Side-chain swaps in an antibody Fv against a DUF2442 domain-containing protein

The target is a DUF2442 domain-containing protein from the Bacteroidota/Chlorobiota group: MVSITNYYLKGDKKIHFYFSDGTDKTIDFDSFIGDDDLSQPLSDHAYFQKVALYENGRGIYWPNDYDFCPDFLHQYEADEKIMVKDHN

The starting Fv is: VH: EVQLLESGGGLVQPGGSLRLSCAASGFTFSKYTMSWVRQAPGKGLEWVSAIMGYVDLTYYADSVKGRFTISRDNSKNTLYLQMNSLRAEDTAVYYCVKLSAKGGSPGHNYFDSWGRGTTVTVSS VL: QSVLTQPPSVSEAPGQRVTIACSGSSSNVRIRKVSWYQQLPGKAPTLLIYYADRRASGVSDRFSGSKSGTSASLAISGLQSEDEADYYCAAWDDSSDSWVFGGGTKVTVL

Residues are numbered sequentially along each chain, not by an antibody scheme. Heavy-chain CDR-H2 faces a helical patch around target F32, F72, Q75 and Y76, while CDR-H3 meets the target's D65–F68 strand and loop residue L38. The light chain reaches the acidic target residues D37, D65 and D67.

All structures and binding changes here are computed, not measured. Each mutant is built on and compared with the working design, the best so far.

Mutant 1. Heavy-chain K102I replaces a lysine that touches target F32 and hydrogen-bonds through its backbone to target Y66. Predicted binding is about the same, and the lysine stays. Isoleucine preserves these contacts, suggesting that the charge contributes little.

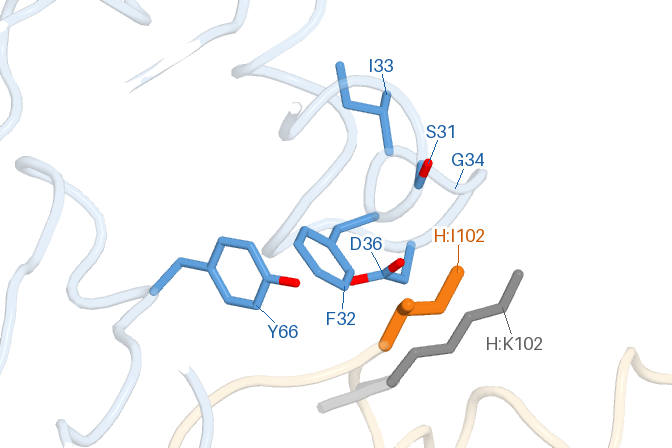
Heavy-chain K102I, with the old side chain gray, the new one orange and target residues, including F32 and Y66, blue. These views use one predicted model apiece and draw its polar contacts as dashes; some don't hold up in repeat predictions, and the text doesn't count them.

Mutant 2. Heavy-chain Y54R/S100N changes a tyrosine that rests against target F32, F72 and Y76 and hydrogen-bonds to the target S31 backbone, plus a serine that grazes target D36. The mutant is predicted to bind about as well and is not kept. The new residues make similar contacts, while CDR-H3 trades backbone hydrogen bonds to target Y66 and D67 for bonding to C69, changes that may offset each other.

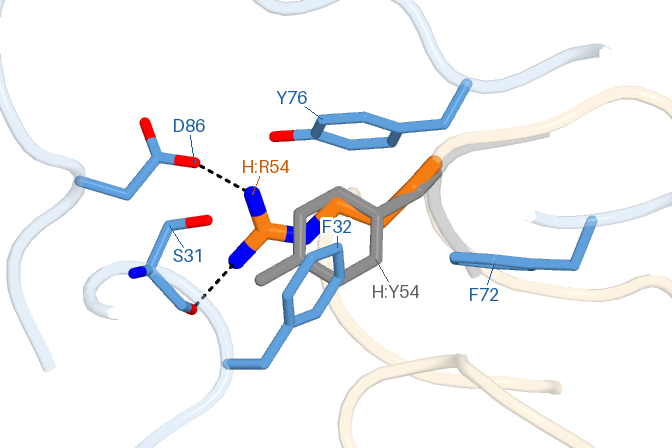
Heavy-chain Y54R beside target S31, F32, F72 and Y76.

Mutant 3. Heavy-chain S100L changes only the serine that grazes target D36. It is predicted to bind better and becomes the working design. Leucine lies against target D36 and L38, while light-chain Y51 moves from target L38 to N64. The larger nonpolar side chain probably covers surface that serine cannot reach.

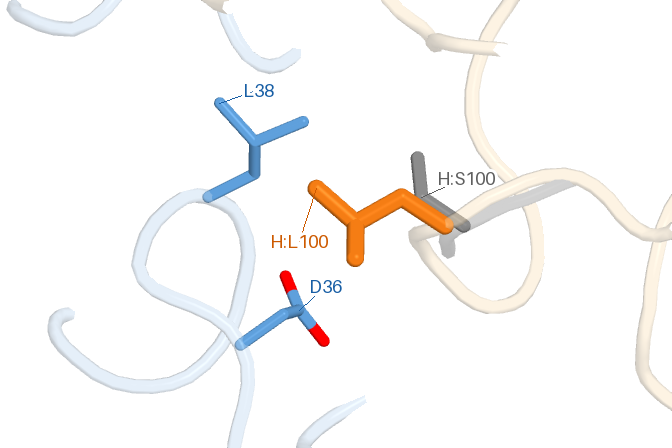
Heavy-chain S100L beside target D36 and L38.

Mutant 4. Heavy-chain M52I/G53I replaces a methionine in contact with target F72 and a glycine that only brushes it. Predicted binding is worse, so the pair is dropped. Heavy-chain I52 keeps its contact and I53 reaches target F72, Q75 and Y76, but heavy-chain Y54 loses its bond to target S31 and heavy-chain V55 leaves target Y76. The branched side chains may crowd the loop.

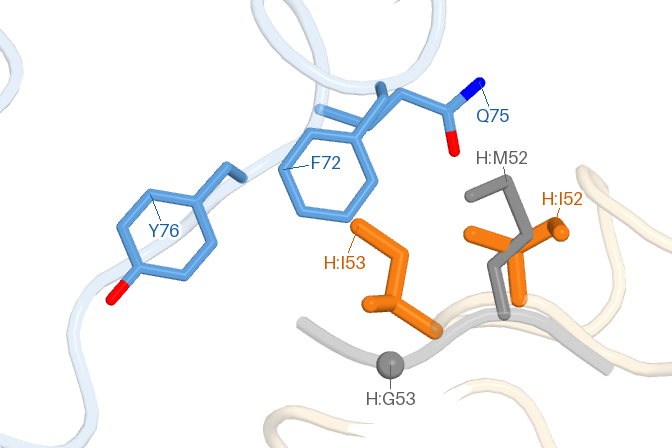
Heavy-chain M52I/G53I near target F72, Q75 and Y76, with the old binder laid onto the new pose.

Mutant 5. Heavy-chain Y54L/L100H alters the tyrosine on the target's aromatic patch and the leucine against target D36 and L38. This mutant is predicted to bind worse and is set aside. Heavy-chain L54 stays on the patch without bonding to target S31, and heavy-chain H100 and A101 lack contact with target L38. Poorer nonpolar fit at either site could be responsible.

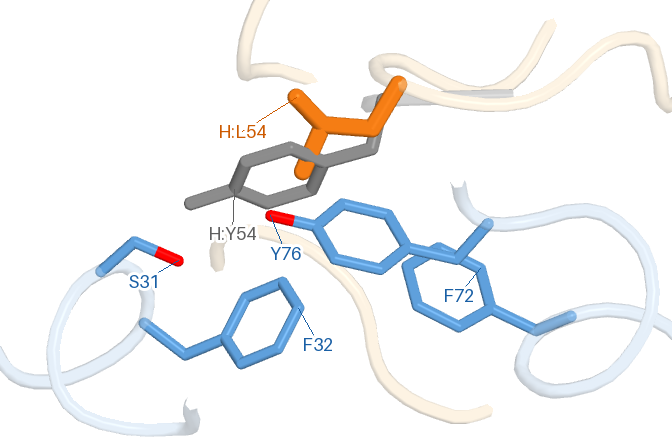
Heavy-chain Y54L with target S31, F32, F72 and Y76.

Mutant 6. Heavy-chain L57R replaces a leucine seated against target D71, F72 and Q75. Binding is predicted to be worse, and leucine remains. Arginine forms a salt bridge with target D71 but gives up the packing, and heavy-chain Y54 and V55 also lose contacts. The charge pair apparently cannot replace a close nonpolar fit.

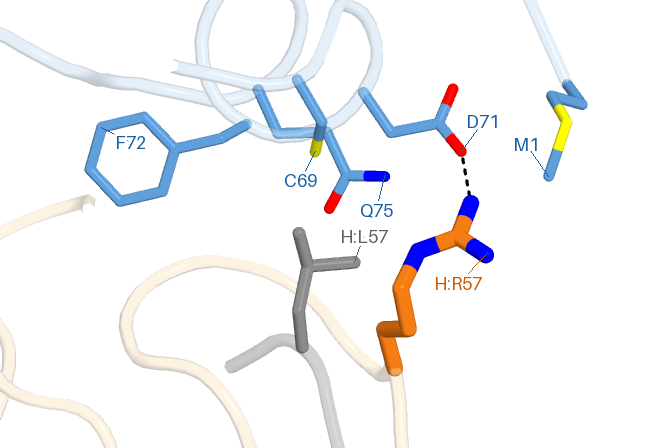
Heavy-chain L57R near target D71, F72 and Q75.

Mutant 7. Heavy-chain L57W puts tryptophan in the same seat against target D71, F72 and Q75. It is predicted to bind far worse and is discarded. The ring keeps those contacts and adds target C69, while heavy-chain V55 loses target Y76. Excess bulk is a plausible cause, though the contacts do not explain so large a drop.

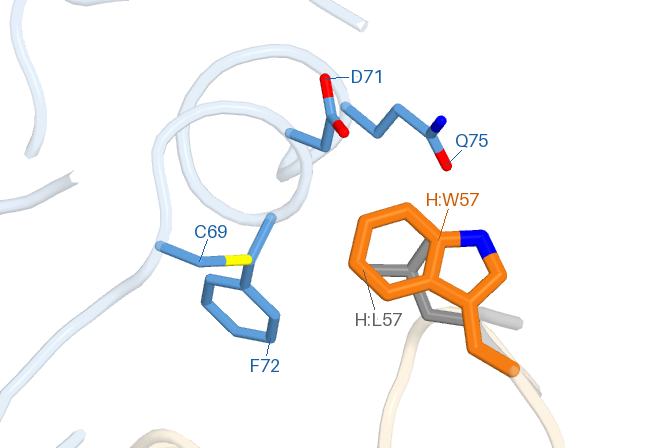
Heavy-chain L57W near target C69, D71, F72 and Q75.

Mutant 8. Heavy-chain Y54F/H108N removes the hydroxyl from the tyrosine bonded to target S31 and replaces a histidine that hydrogen-bonds to target D67 and the D65 backbone. The pair is predicted to bind better and is carried forward. Phenylalanine keeps the aromatic contacts without the S31 bond, asparagine keeps the histidine's hydrogen bonds, and heavy-chain G104 gains a backbone bond to target C69. CDR-H3 may sit better along the strand, but neither swap can be credited alone.

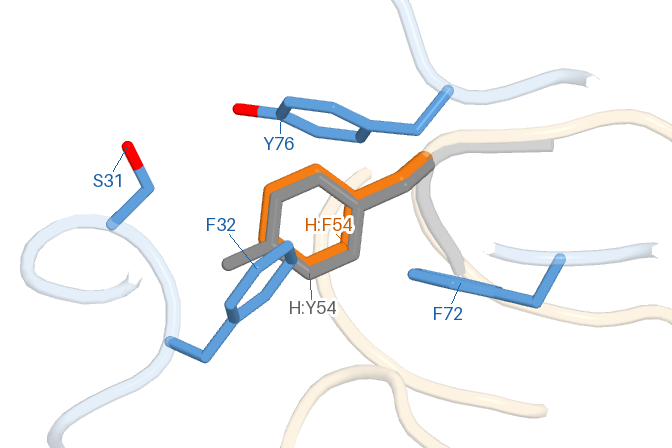
Heavy-chain Y54F among target S31, F32, F72 and Y76.

Mutant 9. Heavy-chain Y59N/G104R changes a tyrosine that skims target C69 and the glycine bonded to that residue's backbone. Predicted binding is far worse, and neither swap is kept. Asparagine makes no lasting contact, while arginine meets target Y66 and forms a salt bridge with target D67. The pose shifts and heavy-chain F54 leaves target F72, suggesting that making room for arginine disturbs the wider interface.

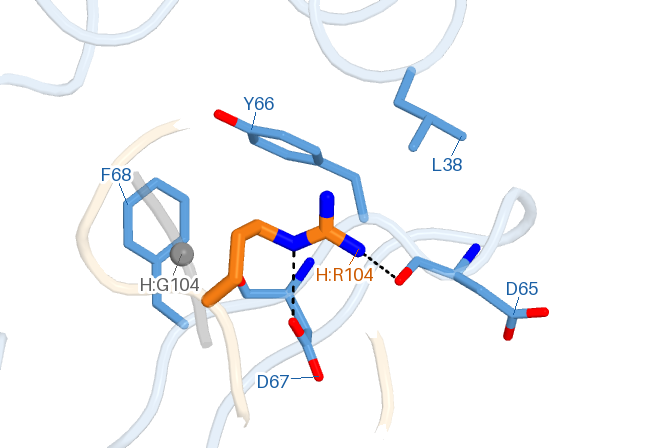
Heavy-chain G104R beside target D65, Y66, D67 and F68.

Mutant 10. Heavy-chain V55P/D56Q replaces a valine against target F72, Q75 and Y76 and an aspartate at the edge of target Q75. The mutant is predicted to bind worse and is dropped. Proline retains the valine's contacts and glutamine has no steady partner. Heavy-chain F54 trades target F32 and F72 for E77, perhaps because proline reshapes the loop.

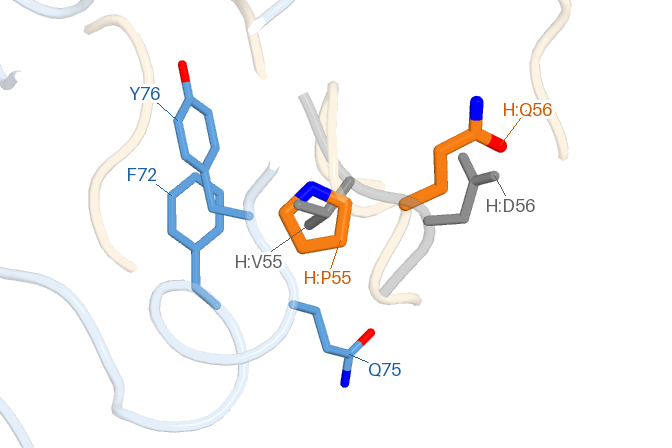
Heavy-chain V55P/D56Q with target F72, Q75 and Y76.

Mutant 11. Heavy-chain A101Y/G104N enlarges an alanine touching target L38 and Y66 and the glycine bonded to target C69. Predicted binding is worse, leaving the working design unchanged. Tyrosine reaches target D36, D37 and L38, and asparagine bonds to the backbone of target D67 instead of C69. Heavy-chain L100, K102 and S105 lose packing, so the added bulk may displace its neighbours.

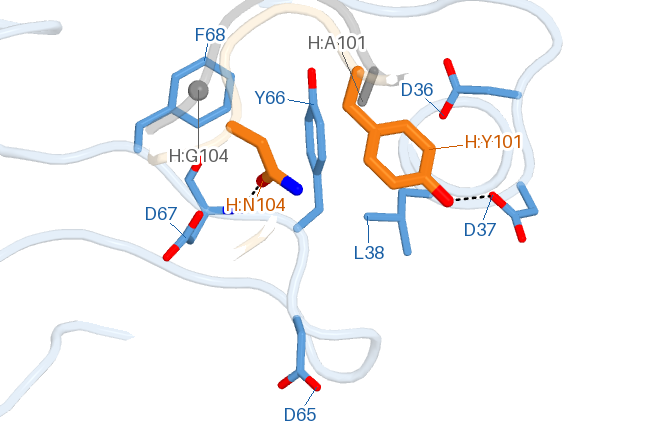
Heavy-chain A101Y/G104N near target D36, D37, L38, Y66 and D67.

Mutant 12. Heavy-chain L57F/Y110N changes the leucine against target D71, F72 and Q75 and a tyrosine against target L38. The pair is predicted to bind far worse and is rejected. Phenylalanine misses target F72, asparagine makes no stable contact, and heavy-chain G104 loses its bond to target C69. Either swap could contribute, though the result fits the earlier cost of a ring at heavy-chain position 57.

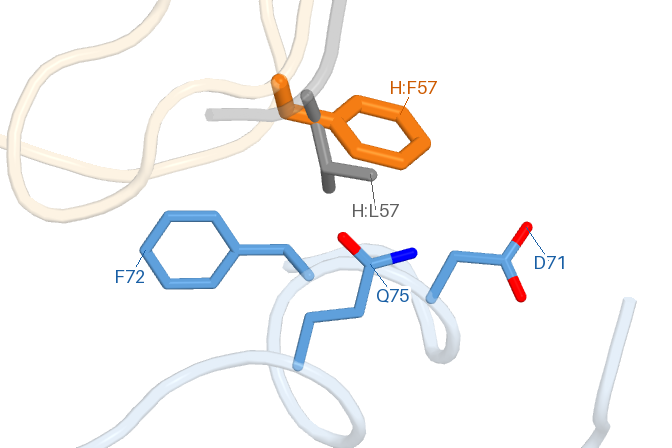
Heavy-chain L57F beside target D71, F72 and Q75.

Mutant 13. Heavy-chain G104V changes only the glycine bonded to target C69. It is predicted to bind far worse, so glycine stays. Valine touches target Y66, but the C69 bond disappears, as does the backbone pairing of heavy-chain S105 with target D67. Every replacement tried here loses the C69 bond, suggesting that this loop shape needs glycine's small size or backbone freedom.

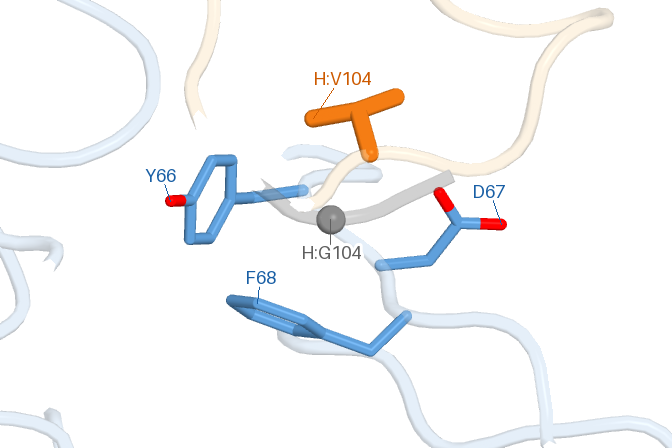
Heavy-chain G104V beside target Y66, D67 and F68.

Mutant 14. Heavy-chain F54Y/light-chain K33Q restores the hydroxyl at the aromatic patch and replaces a lysine salt-bridged to target D65. Predicted binding is essentially unchanged, and neither swap is adopted. Tyrosine regains its bond to target S31, and glutamine touches and hydrogen-bonds to target D65. The swaps may each matter little, or they may cancel.

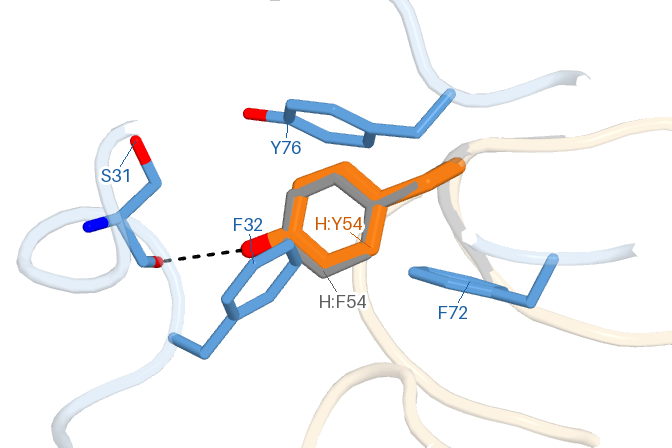
Heavy-chain F54Y with target S31, F32, F72 and Y76.

Mutant 15. Light-chain K33Q/R55Y changes the lysine paired with target D65 and an arginine with no persistent target contact. This mutant is predicted to bind better and becomes the working design. Glutamine again hydrogen-bonds to target D65, tyrosine finds no steady partner, and light-chain R54 loses its salt bridge to target D37. These contacts do not explain the gain, and neither swap is tested alone.

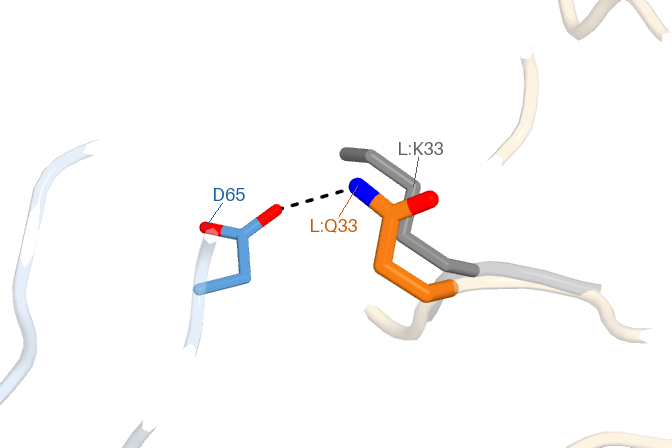
Light-chain K33Q beside target D65.

Mutant 16. Heavy-chain L57N/light-chain R32Y replaces the leucine against target D71, F72 and Q75 and an arginine salt-bridged to target D67. Binding is predicted to be far worse, and the pair is discarded. Asparagine only grazes the leucine's partners, and tyrosine holds no contact. Lost packing and the lost salt bridge probably both contribute.

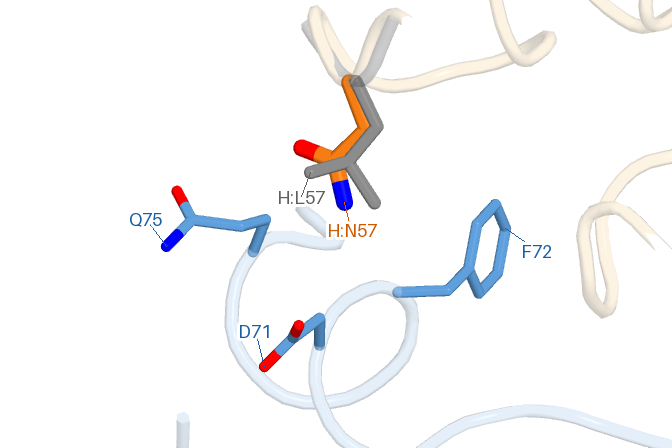
Heavy-chain L57N near target D71, F72 and Q75.

The best design overall is mutant 15, carrying heavy-chain Y54F/S100L/H108N and light-chain K33Q/R55Y. Its interface is modelled with confidence, and it is predicted to bind far better than the starting Fv.

Its sequence is: VH: EVQLLESGGGLVQPGGSLRLSCAASGFTFSKYTMSWVRQAPGKGLEWVSAIMGFVDLTYYADSVKGRFTISRDNSKNTLYLQMNSLRAEDTAVYYCVKLLAKGGSPGNNYFDSWGRGTTVTVSS VL: QSVLTQPPSVSEAPGQRVTIACSGSSSNVRIRQVSWYQQLPGKAPTLLIYYADRYASGVSDRFSGSKSGTSASLAISGLQSEDEADYYCAAWDDSSDSWVFGGGTKVTVL

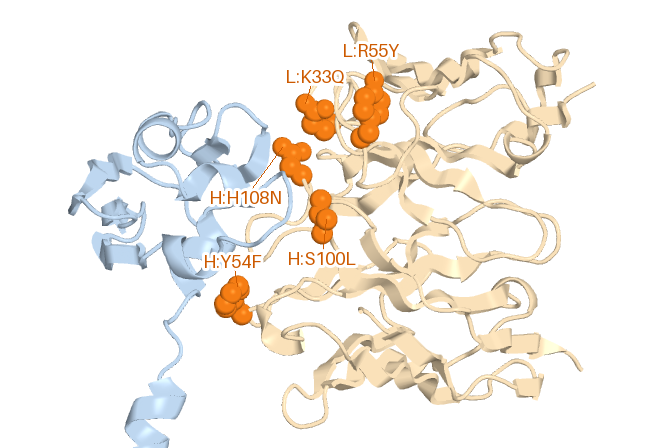
The final complex, with the target pale blue, the binder pale orange and side chains that differ from the start as orange spheres.

Against this target, the predictions favor closely fitted nonpolar side chains on the helical patch, supplied by heavy-chain M52, F54, V55 and L57. Heavy-chain position 54 appears to accept phenylalanine or tyrosine, whereas position 57 prefers leucine to every alternative tried. Target L38 is covered by heavy-chain L100, A101 and Y110, with S100L the only gain traced to a single swap.

Along the target strand, the predictions favor backbone hydrogen bonds from heavy-chain K102, G104 and S105, with glycine at 104 and some latitude at 102. The target's aspartates take polar partners: heavy-chain N108 and light-chain R32, Q33 and Y50. Target D65 does not appear to need a salt bridge.

The clearest things to avoid are a side chain at heavy-chain 104 and bulk or positive charge at heavy-chain 57. Paired swaps also caution against proline or crowding in CDR-H2. In these predictions, new contacts tend not to pay when they cost neighbouring residues their fit.